# Varying a minibinder against YdiZ

The target is the uncharacterized protein YdiZ from Escherichia coli O157:H7.

Target sequence: MASGDLVRYVITVMLHEDTLTEINELNNYLTRDGFLLTMTDDEGNIHELGTNTFGLISTQSEEEIRELVSGLTQSATGKDPEITITTWEEWNSNRK

Starting binder sequence: SMFRKAVKFRIRLLLKSIRILQNFLIRVEKDDSLDKKEKKEIRKDVEDNIEDMQETIVELRKLL

In silico complex, binder last:
């Protein structure tokens, strides 16, 4: 993955035994920082991503995004998350 | 026409996001593990976000 290219990422944050309070806080912190609750495909269809799963369209590397999401999650919940990052294309092909 | 299509797309995205948040609020209201204060706090946060999105939609519609 080349640095500087615009990538559609899908990020899943695993908190283990999370409450709706924690889910709400995570949603607030990530969306305030530019993360999305949806992803748009190449045909313009808008897809819901699911609980604790977010979209980001960015030129940043996966490692930079992981560090950012980890910090935001710790601020929102006080927990160290397990974070899964994929491209939109890979995520969408696996959920059919 | 490109501008109008982009504005209409932005409105559709906001409407979808509002629906996602409304469904989340239904989950919150039905959750027996949350006390009344916790439900009220989450409801306020979600409703404030929805209201902000609705205001943005109103402003975007003025551009059409």
């Amino acid at each position: 993955m080349a640095s500087g290219d615009l990538v559609r990422y899908v990020i899943t944050v695993m908190l283990h035994e999370d409450t709706l309070t924690e889910i709400n806080e995570l949603n607030n912190y990530l969306t305030r920082d530019g993360f999305l609750l949806t992803m748009t495909d190449d045909e313009g269809n808008i897809h819901e991503l699911g609980t604790n799963t977010f979209g980001l369209i960015s030129t940043q590397s996966e490692e930079e995004i992981r560090e950012l999401v980890s910090g935001l999650t710790q601020s929102a919940t006080g927990k160290d998350p397990e974070i899964t990052i994929t491209t939109w294309e890979e995520w969408n092909s696996n959920r059919k | 026409s490109m501008f109008r299509k982009a504005v209409k797309f932005r409105i559709r995205l906001l409407l979808k996001s509002i629906r996602i948040l409304q469904n989340f609020l239904i989950r919150v209201e039905k959750d027996d593990s949350l006390d009344k204060k916790e439900k009220k706090e989450i409801r306020k946060d979600v409703e404030d976000n929805i209201e902000d999105m609705q205001e943005t939609i109103v402003e975007l519609r003025k551009l059409l």

All structures and binding outcomes here come from computation, not from measurement.

## 1. What does K16R do in the binder's first helix?

Predicted binding is about the same with K16R, so the starting sequence remains the working design. The swap keeps the positive charge but spreads it over a broader group. Neither version can be placed reliably on the target, so there are no contacts to compare.

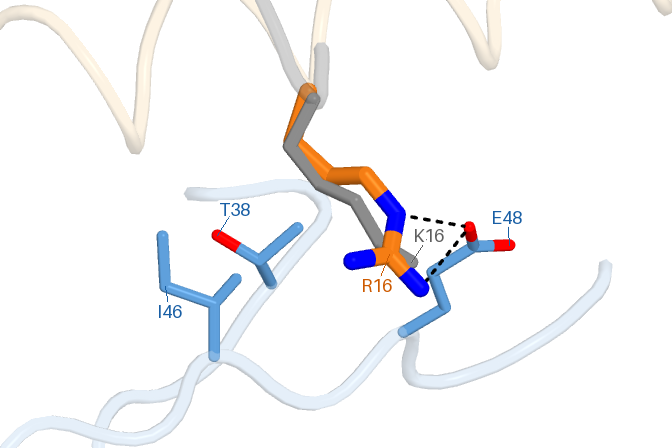
K16R is shown with the old side chain in gray, the new one in orange, and target residues Thr38, Ile46 and Glu48 in blue. Here and below, any dashes link polar atoms that lie close in one sampled model; only those that persist from model to model count as bonds in the text.

## 2. How does I20H compare with the working design?

The I20H variant is a poorer predicted binder, and the binder keeps Ile20. A branched hydrocarbon in the first helix gives way to a more polar ring. Losing a hydrophobic surface may be the cost, but the binding geometry is uncertain both before and after.

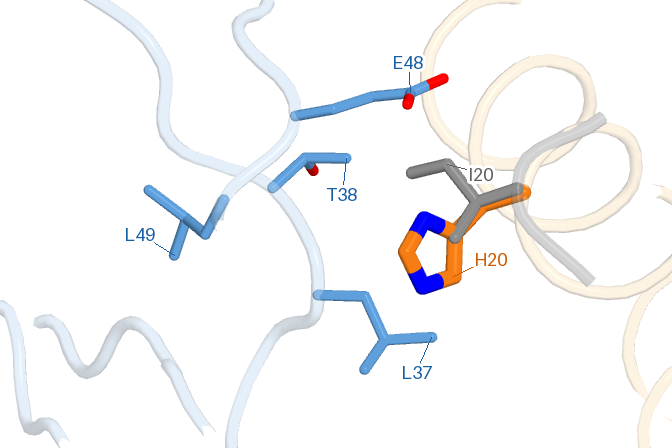
The I20H swap appears with target residues Leu37, Thr38, Glu48 and Leu49.

## 3. What happens with I42K in the second helix?

With I42K the design is predicted to bind worse, so the swap is dropped. It puts a long, flexible, positively charged side chain where a compact hydrophobic one stood. Neither version has a dependable position on the target, so contacts cannot explain the result.

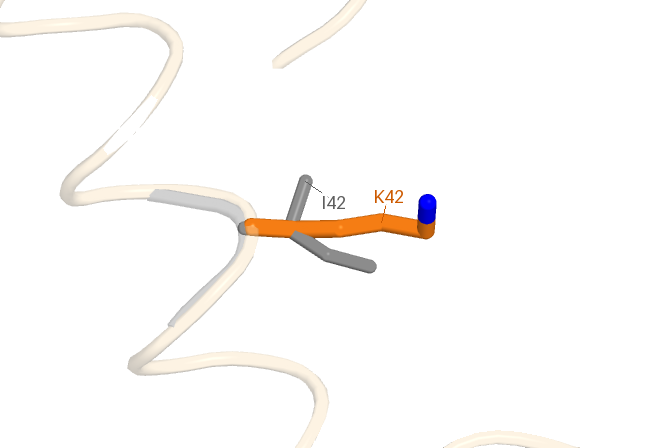
I42K is shown with the old binder laid onto the new pose and no target residue close enough to draw.

## 4. What is the effect of R12Y?

R12Y makes predicted binding weaker, and Arg12 stays in the binder's first helix. Tyrosine replaces a flexible, charged hydrogen-bond donor with a stiff, neutral ring. Either the charge or the shape could matter, but neither model settles how the two proteins meet.

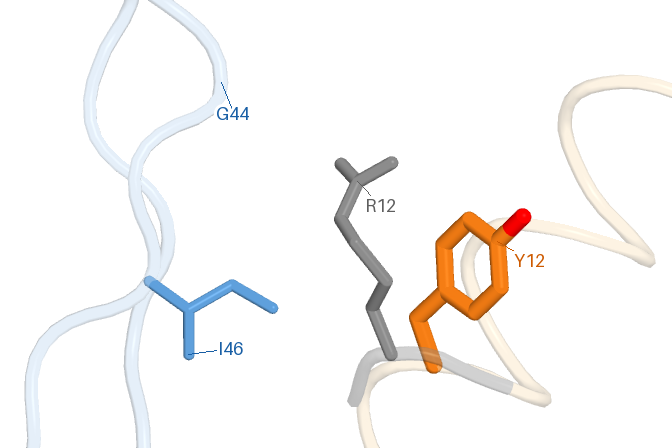
The R12Y swap is drawn beside target residues Gly44 and Ile46.

## 5. How does the binder fare with I42Q?

This variant is probably a poorer predicted binder, and the working design stands. Glutamine makes this second-helix position polar without adding a charge. Taken with I42K, that tentatively points to the loss of isoleucine as the problem, though there are no trustworthy contacts to check.

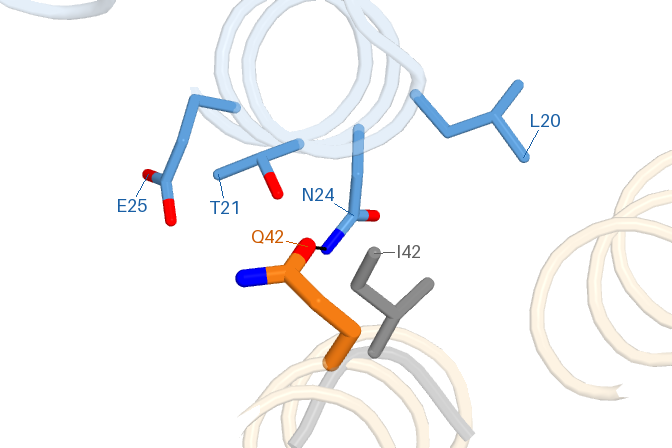
I42Q is shown with Leu20, Thr21, Asn24 and Glu25 of the target.

## 6. What follows from F24D in the first helix?

Predicted binding is weaker with F24D, so the binder retains Phe24. Aspartate trades a large aromatic surface for a small negative group that is costly to bury. That is a plausible reason for the decline, but the binder's placement is unresolved with either residue.

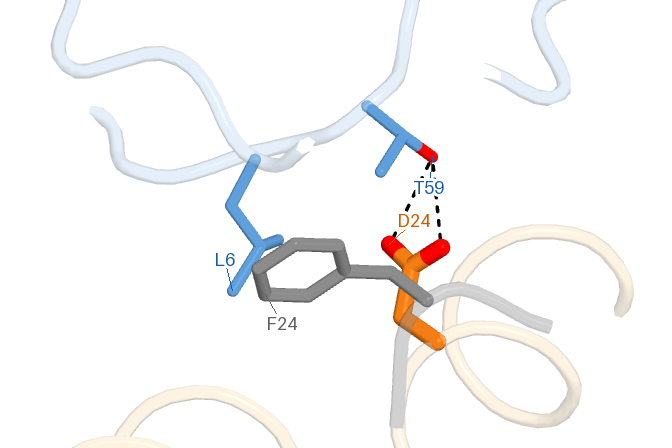
F24D is shown with target residues Leu6 and Thr59, with the old binder laid onto the new pose.

## 7. What does I42H do?

The I42H variant is predicted to bind worse and is set aside, again with no reliable contacts before or after. Lysine, histidine and probably glutamine all fall short of isoleucine at this second-helix position. All three are more polar, which suggests a preference for a hydrophobic side chain.

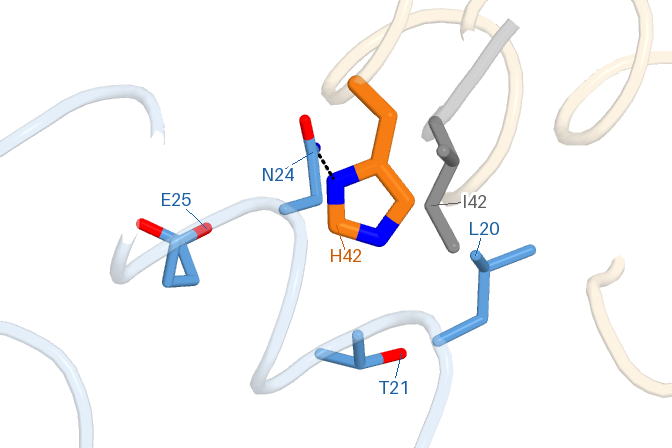
The I42H swap appears alongside target residues Leu20, Thr21, Asn24 and Glu25.

## 8. How does I20Q affect the design?

I20Q gives a poorer predicted binder, so the starting sequence is still the working design. Glutamine generally suits helices, making lost hydrophobic character a likelier cause than a disrupted first helix. That reading also fits I20H, although neither the old nor the new binder docks convincingly.

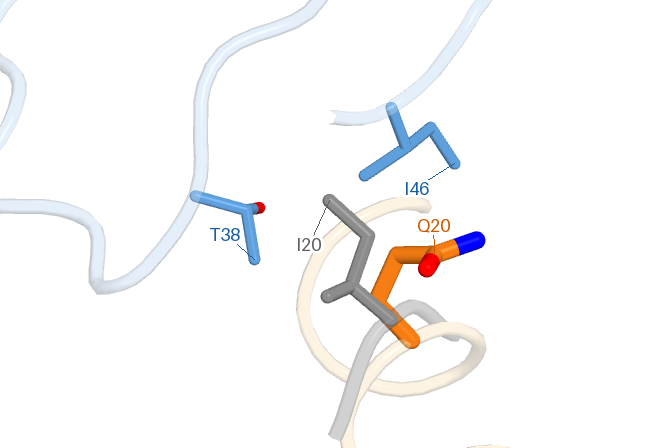
I20Q is drawn with target residues Thr38 and Ile46, with the old binder overlaid on the new pose.

## 9. What do L13E and R27K do together?

Predicted binding is far stronger with L13E and R27K, and both first-helix swaps enter the working design. Where the earlier binder had no clear placement, this one has a defined interface. Binder Glu13 hydrogen-bonds to target Thr40 and rests against target Ile46, while binder Lys27 only grazes target Leu20.

Glutamate can accept a hydrogen bond from threonine, which a leucine side chain cannot, and its carbon stem can still lie against isoleucine. This may help fix the helix in place. Because the swaps arrive together, however, neither can take the credit alone.

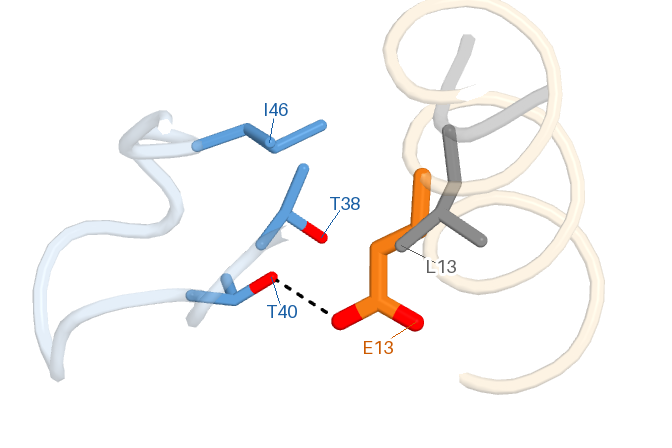
The L13E swap is shown with target residues Thr38, Thr40 and Ile46.

## 10. What comes of pairing R10M with S17T?

The pair yields a far poorer predicted binder, and neither swap is kept. In the working design's first helix, Arg10 brushes target Leu36 and Ser17 sits against target Leu37. After the swaps, the binder no longer has a dependable position on the target.

Methionine removes a positive charge, while threonine adds a branch next to the backbone that could crowd target Leu37 or strain the helix. Either change, or both, may be responsible.

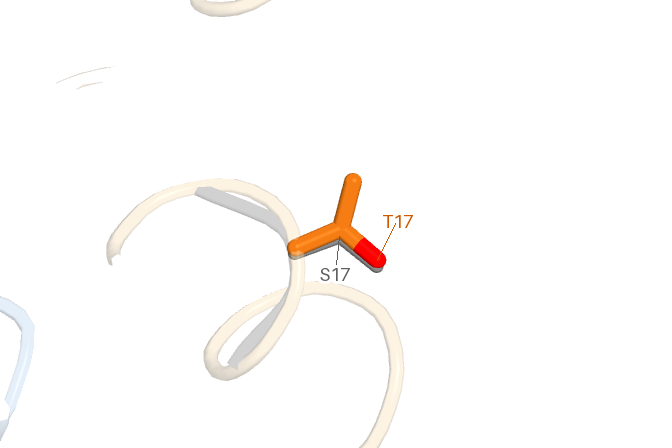
S17T is shown with the old binder laid onto the new pose and no target residue within drawing range.

## 11. How does F9Q change things?

With F9Q the design is predicted to bind far better, and this variant becomes the working design. Phe9, in the binder's first helix, lies against target Gly44, whereas Gln9 lies against target Thr40.

A slim, flexible amide may suit the surroundings of that threonine's hydroxyl better than a bulky ring does. Binder Gln9 and Glu13 now meet the same target residue, suggesting that this end of the interface favors polar partners.

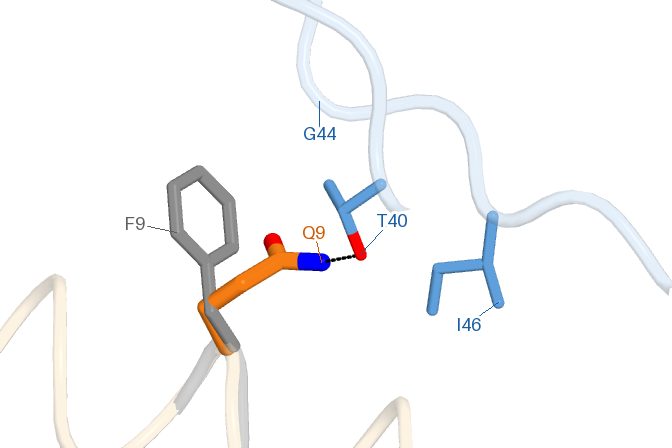
F9Q appears with Thr40, Gly44 and Ile46 of the target.

## 12. What happens when F24L is combined with D31A?

Predicted binding becomes far weaker, and both swaps are discarded. Phe24 in the binder's first helix spans target Leu20, Ile23 and Asn24, but the smaller Leu24 keeps only the contact with Asn24. In the binder's loop, Asp31 rests on target Leu20, which Ala31 hardly reaches.

Elsewhere, binder Ile42 and Met53 gain contacts with target Thr21 and Thr31, respectively, and binder Asn49 gains a hydrogen bond to target Asn28. Binder Gln9, however, loses its packing against target Thr40. Both swaps reduce coverage around target Leu20, a likely cause of the decline, though their effects cannot be separated.

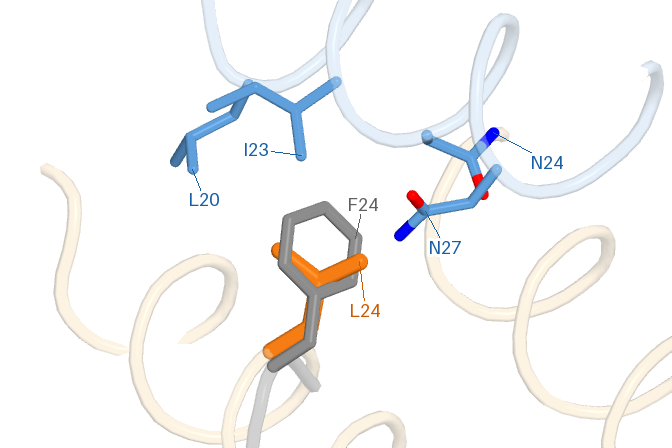
The F24L swap is drawn with target residues Leu20, Ile23, Asn24 and Asn27.

## 13. Where does Q9I leave the design?

Q9I leaves it a poorer predicted binder, so Gln9 stays in the first helix. Glutamine sits against target Thr40, while isoleucine makes only glancing contact with target Thr40 and Ile46.

Binder Arg12 gains a hydrogen bond to the backbone of target Gly44, and binder Ile42 meets target Thr21, but binder Ser17 parts from target Leu37. With both phenylalanine and isoleucine trailing glutamine, position 9 appears to favor a flexible polar side chain.

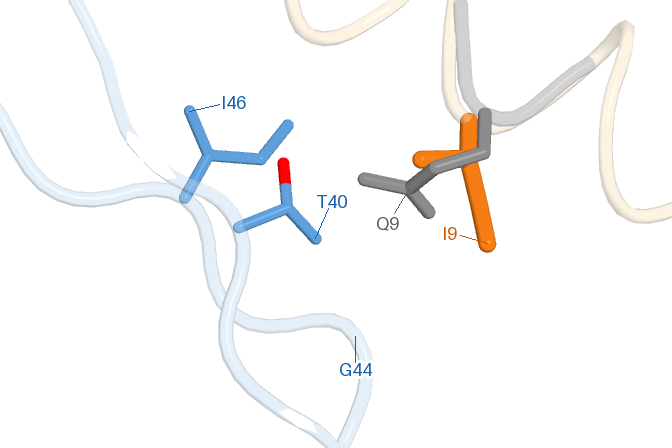
Q9I is shown beside target residues Thr40, Gly44 and Ile46.

## 14. What does M2N do near the start of the first helix?

Predicted binding is essentially unchanged by M2N, and the working design keeps Met2. Neither methionine nor asparagine contacts the target consistently here, which may explain the indifference.

Other contacts shift with no clear net effect. Binder Arg12 gains a hydrogen bond to the backbone of target Gly44 and packing against target Ile46. Binder Asp45 meets target Asn28, and binder Ser17 loses touch with target Leu37.

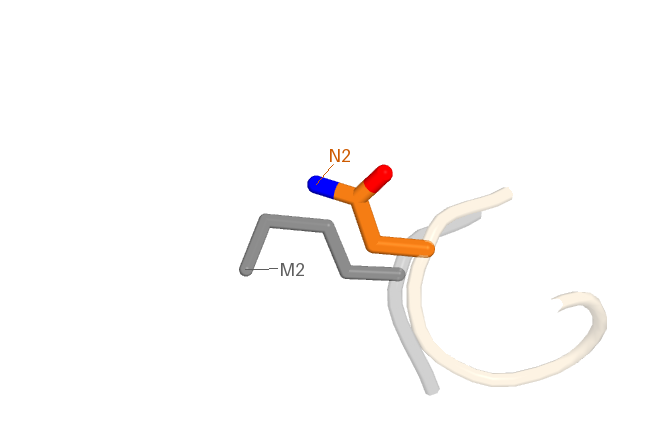
The M2N swap is shown with no target residue near enough to draw.

## 15. What is the effect of the charge reversal E41K?

The E41K variant is predicted to bind slightly better and becomes the working design. Glu41 in the binder's second helix has no lasting contact with the target, whereas Lys41 forms a salt bridge with target Glu25. Pairing opposite charges probably accounts for the gain, which may be small because water competes for charged groups.

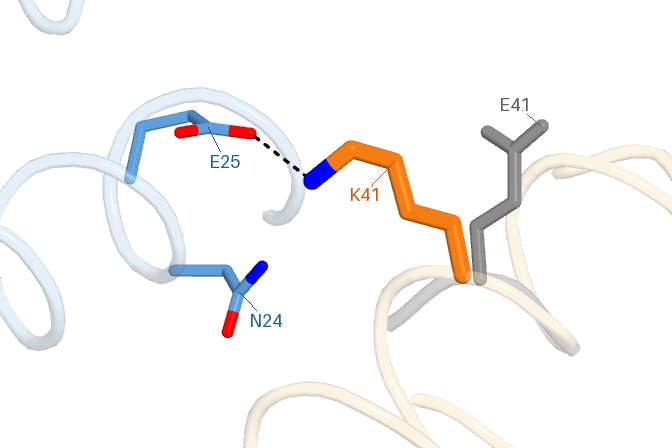
E41K appears with target residues Asn24 and Glu25.

## Which design ranks highest overall?

The best variant carries F9Q, L13E, R27K and E41K. It is a far better predicted binder than the starting design, and its interface is modelled with confidence.

Final binder sequence: SMFRKAVKQRIRELLKSIRILQNFLIKVEKDDSLDKKEKKKIRKDVEDNIEDMQETIVELRKLL

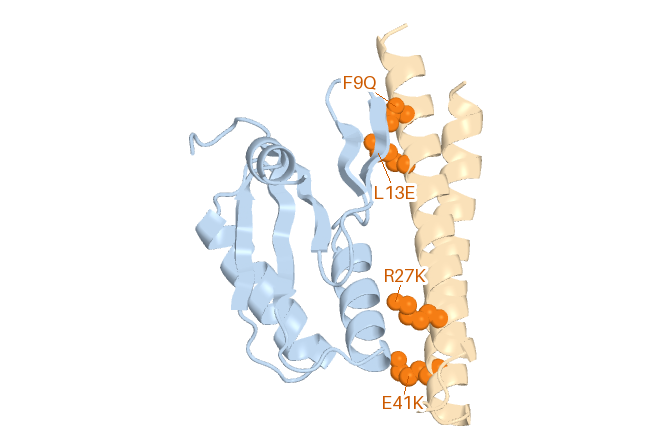
The whole final complex is shown with the target in pale blue, the binder in pale orange, and side chains that differ from the start as orange spheres.

## What does YdiZ want from a binder?

The predictions favor polar side chains with some reach around target Thr40. In the final model, binder Gln9 and Glu13 both hydrogen-bond to it, with the clearest evidence for Gln9, which is varied on its own. Nearby, binder Arg12 hydrogen-bonds to the backbone of target Gly44 and joins binder Glu13 and Lys16 in covering target Ile46.

Farther along the first helix, they favor hydrophobic packing. Binder Ser17, Ile20 and Leu21 gather around target Leu37. The large ring of binder Phe24 spans target Leu20, Ile23 and Asn24, and binder Lys27, Val28, Asp31 and Leu34 also cover that leucine.

On the second helix, they favor hydrophobic Ile42, which lies against target Asn24, and, modestly, a positive residue at position 41 facing target Glu25. Binder Asp45 hydrogen-bonds to target Asn24 and Asn28, despite sitting near the like charge of Glu25, and binder Asn49 hydrogen-bonds to target Thr31.

The predictions disfavor phenylalanine or isoleucine at binder position 9, and the pairs R10M with S17T and F24L with D31A. They also disfavor tyrosine at position 12 and polar replacements at positions 20, 24 and 42, though that evidence comes from variants whose placement on the target is uncertain.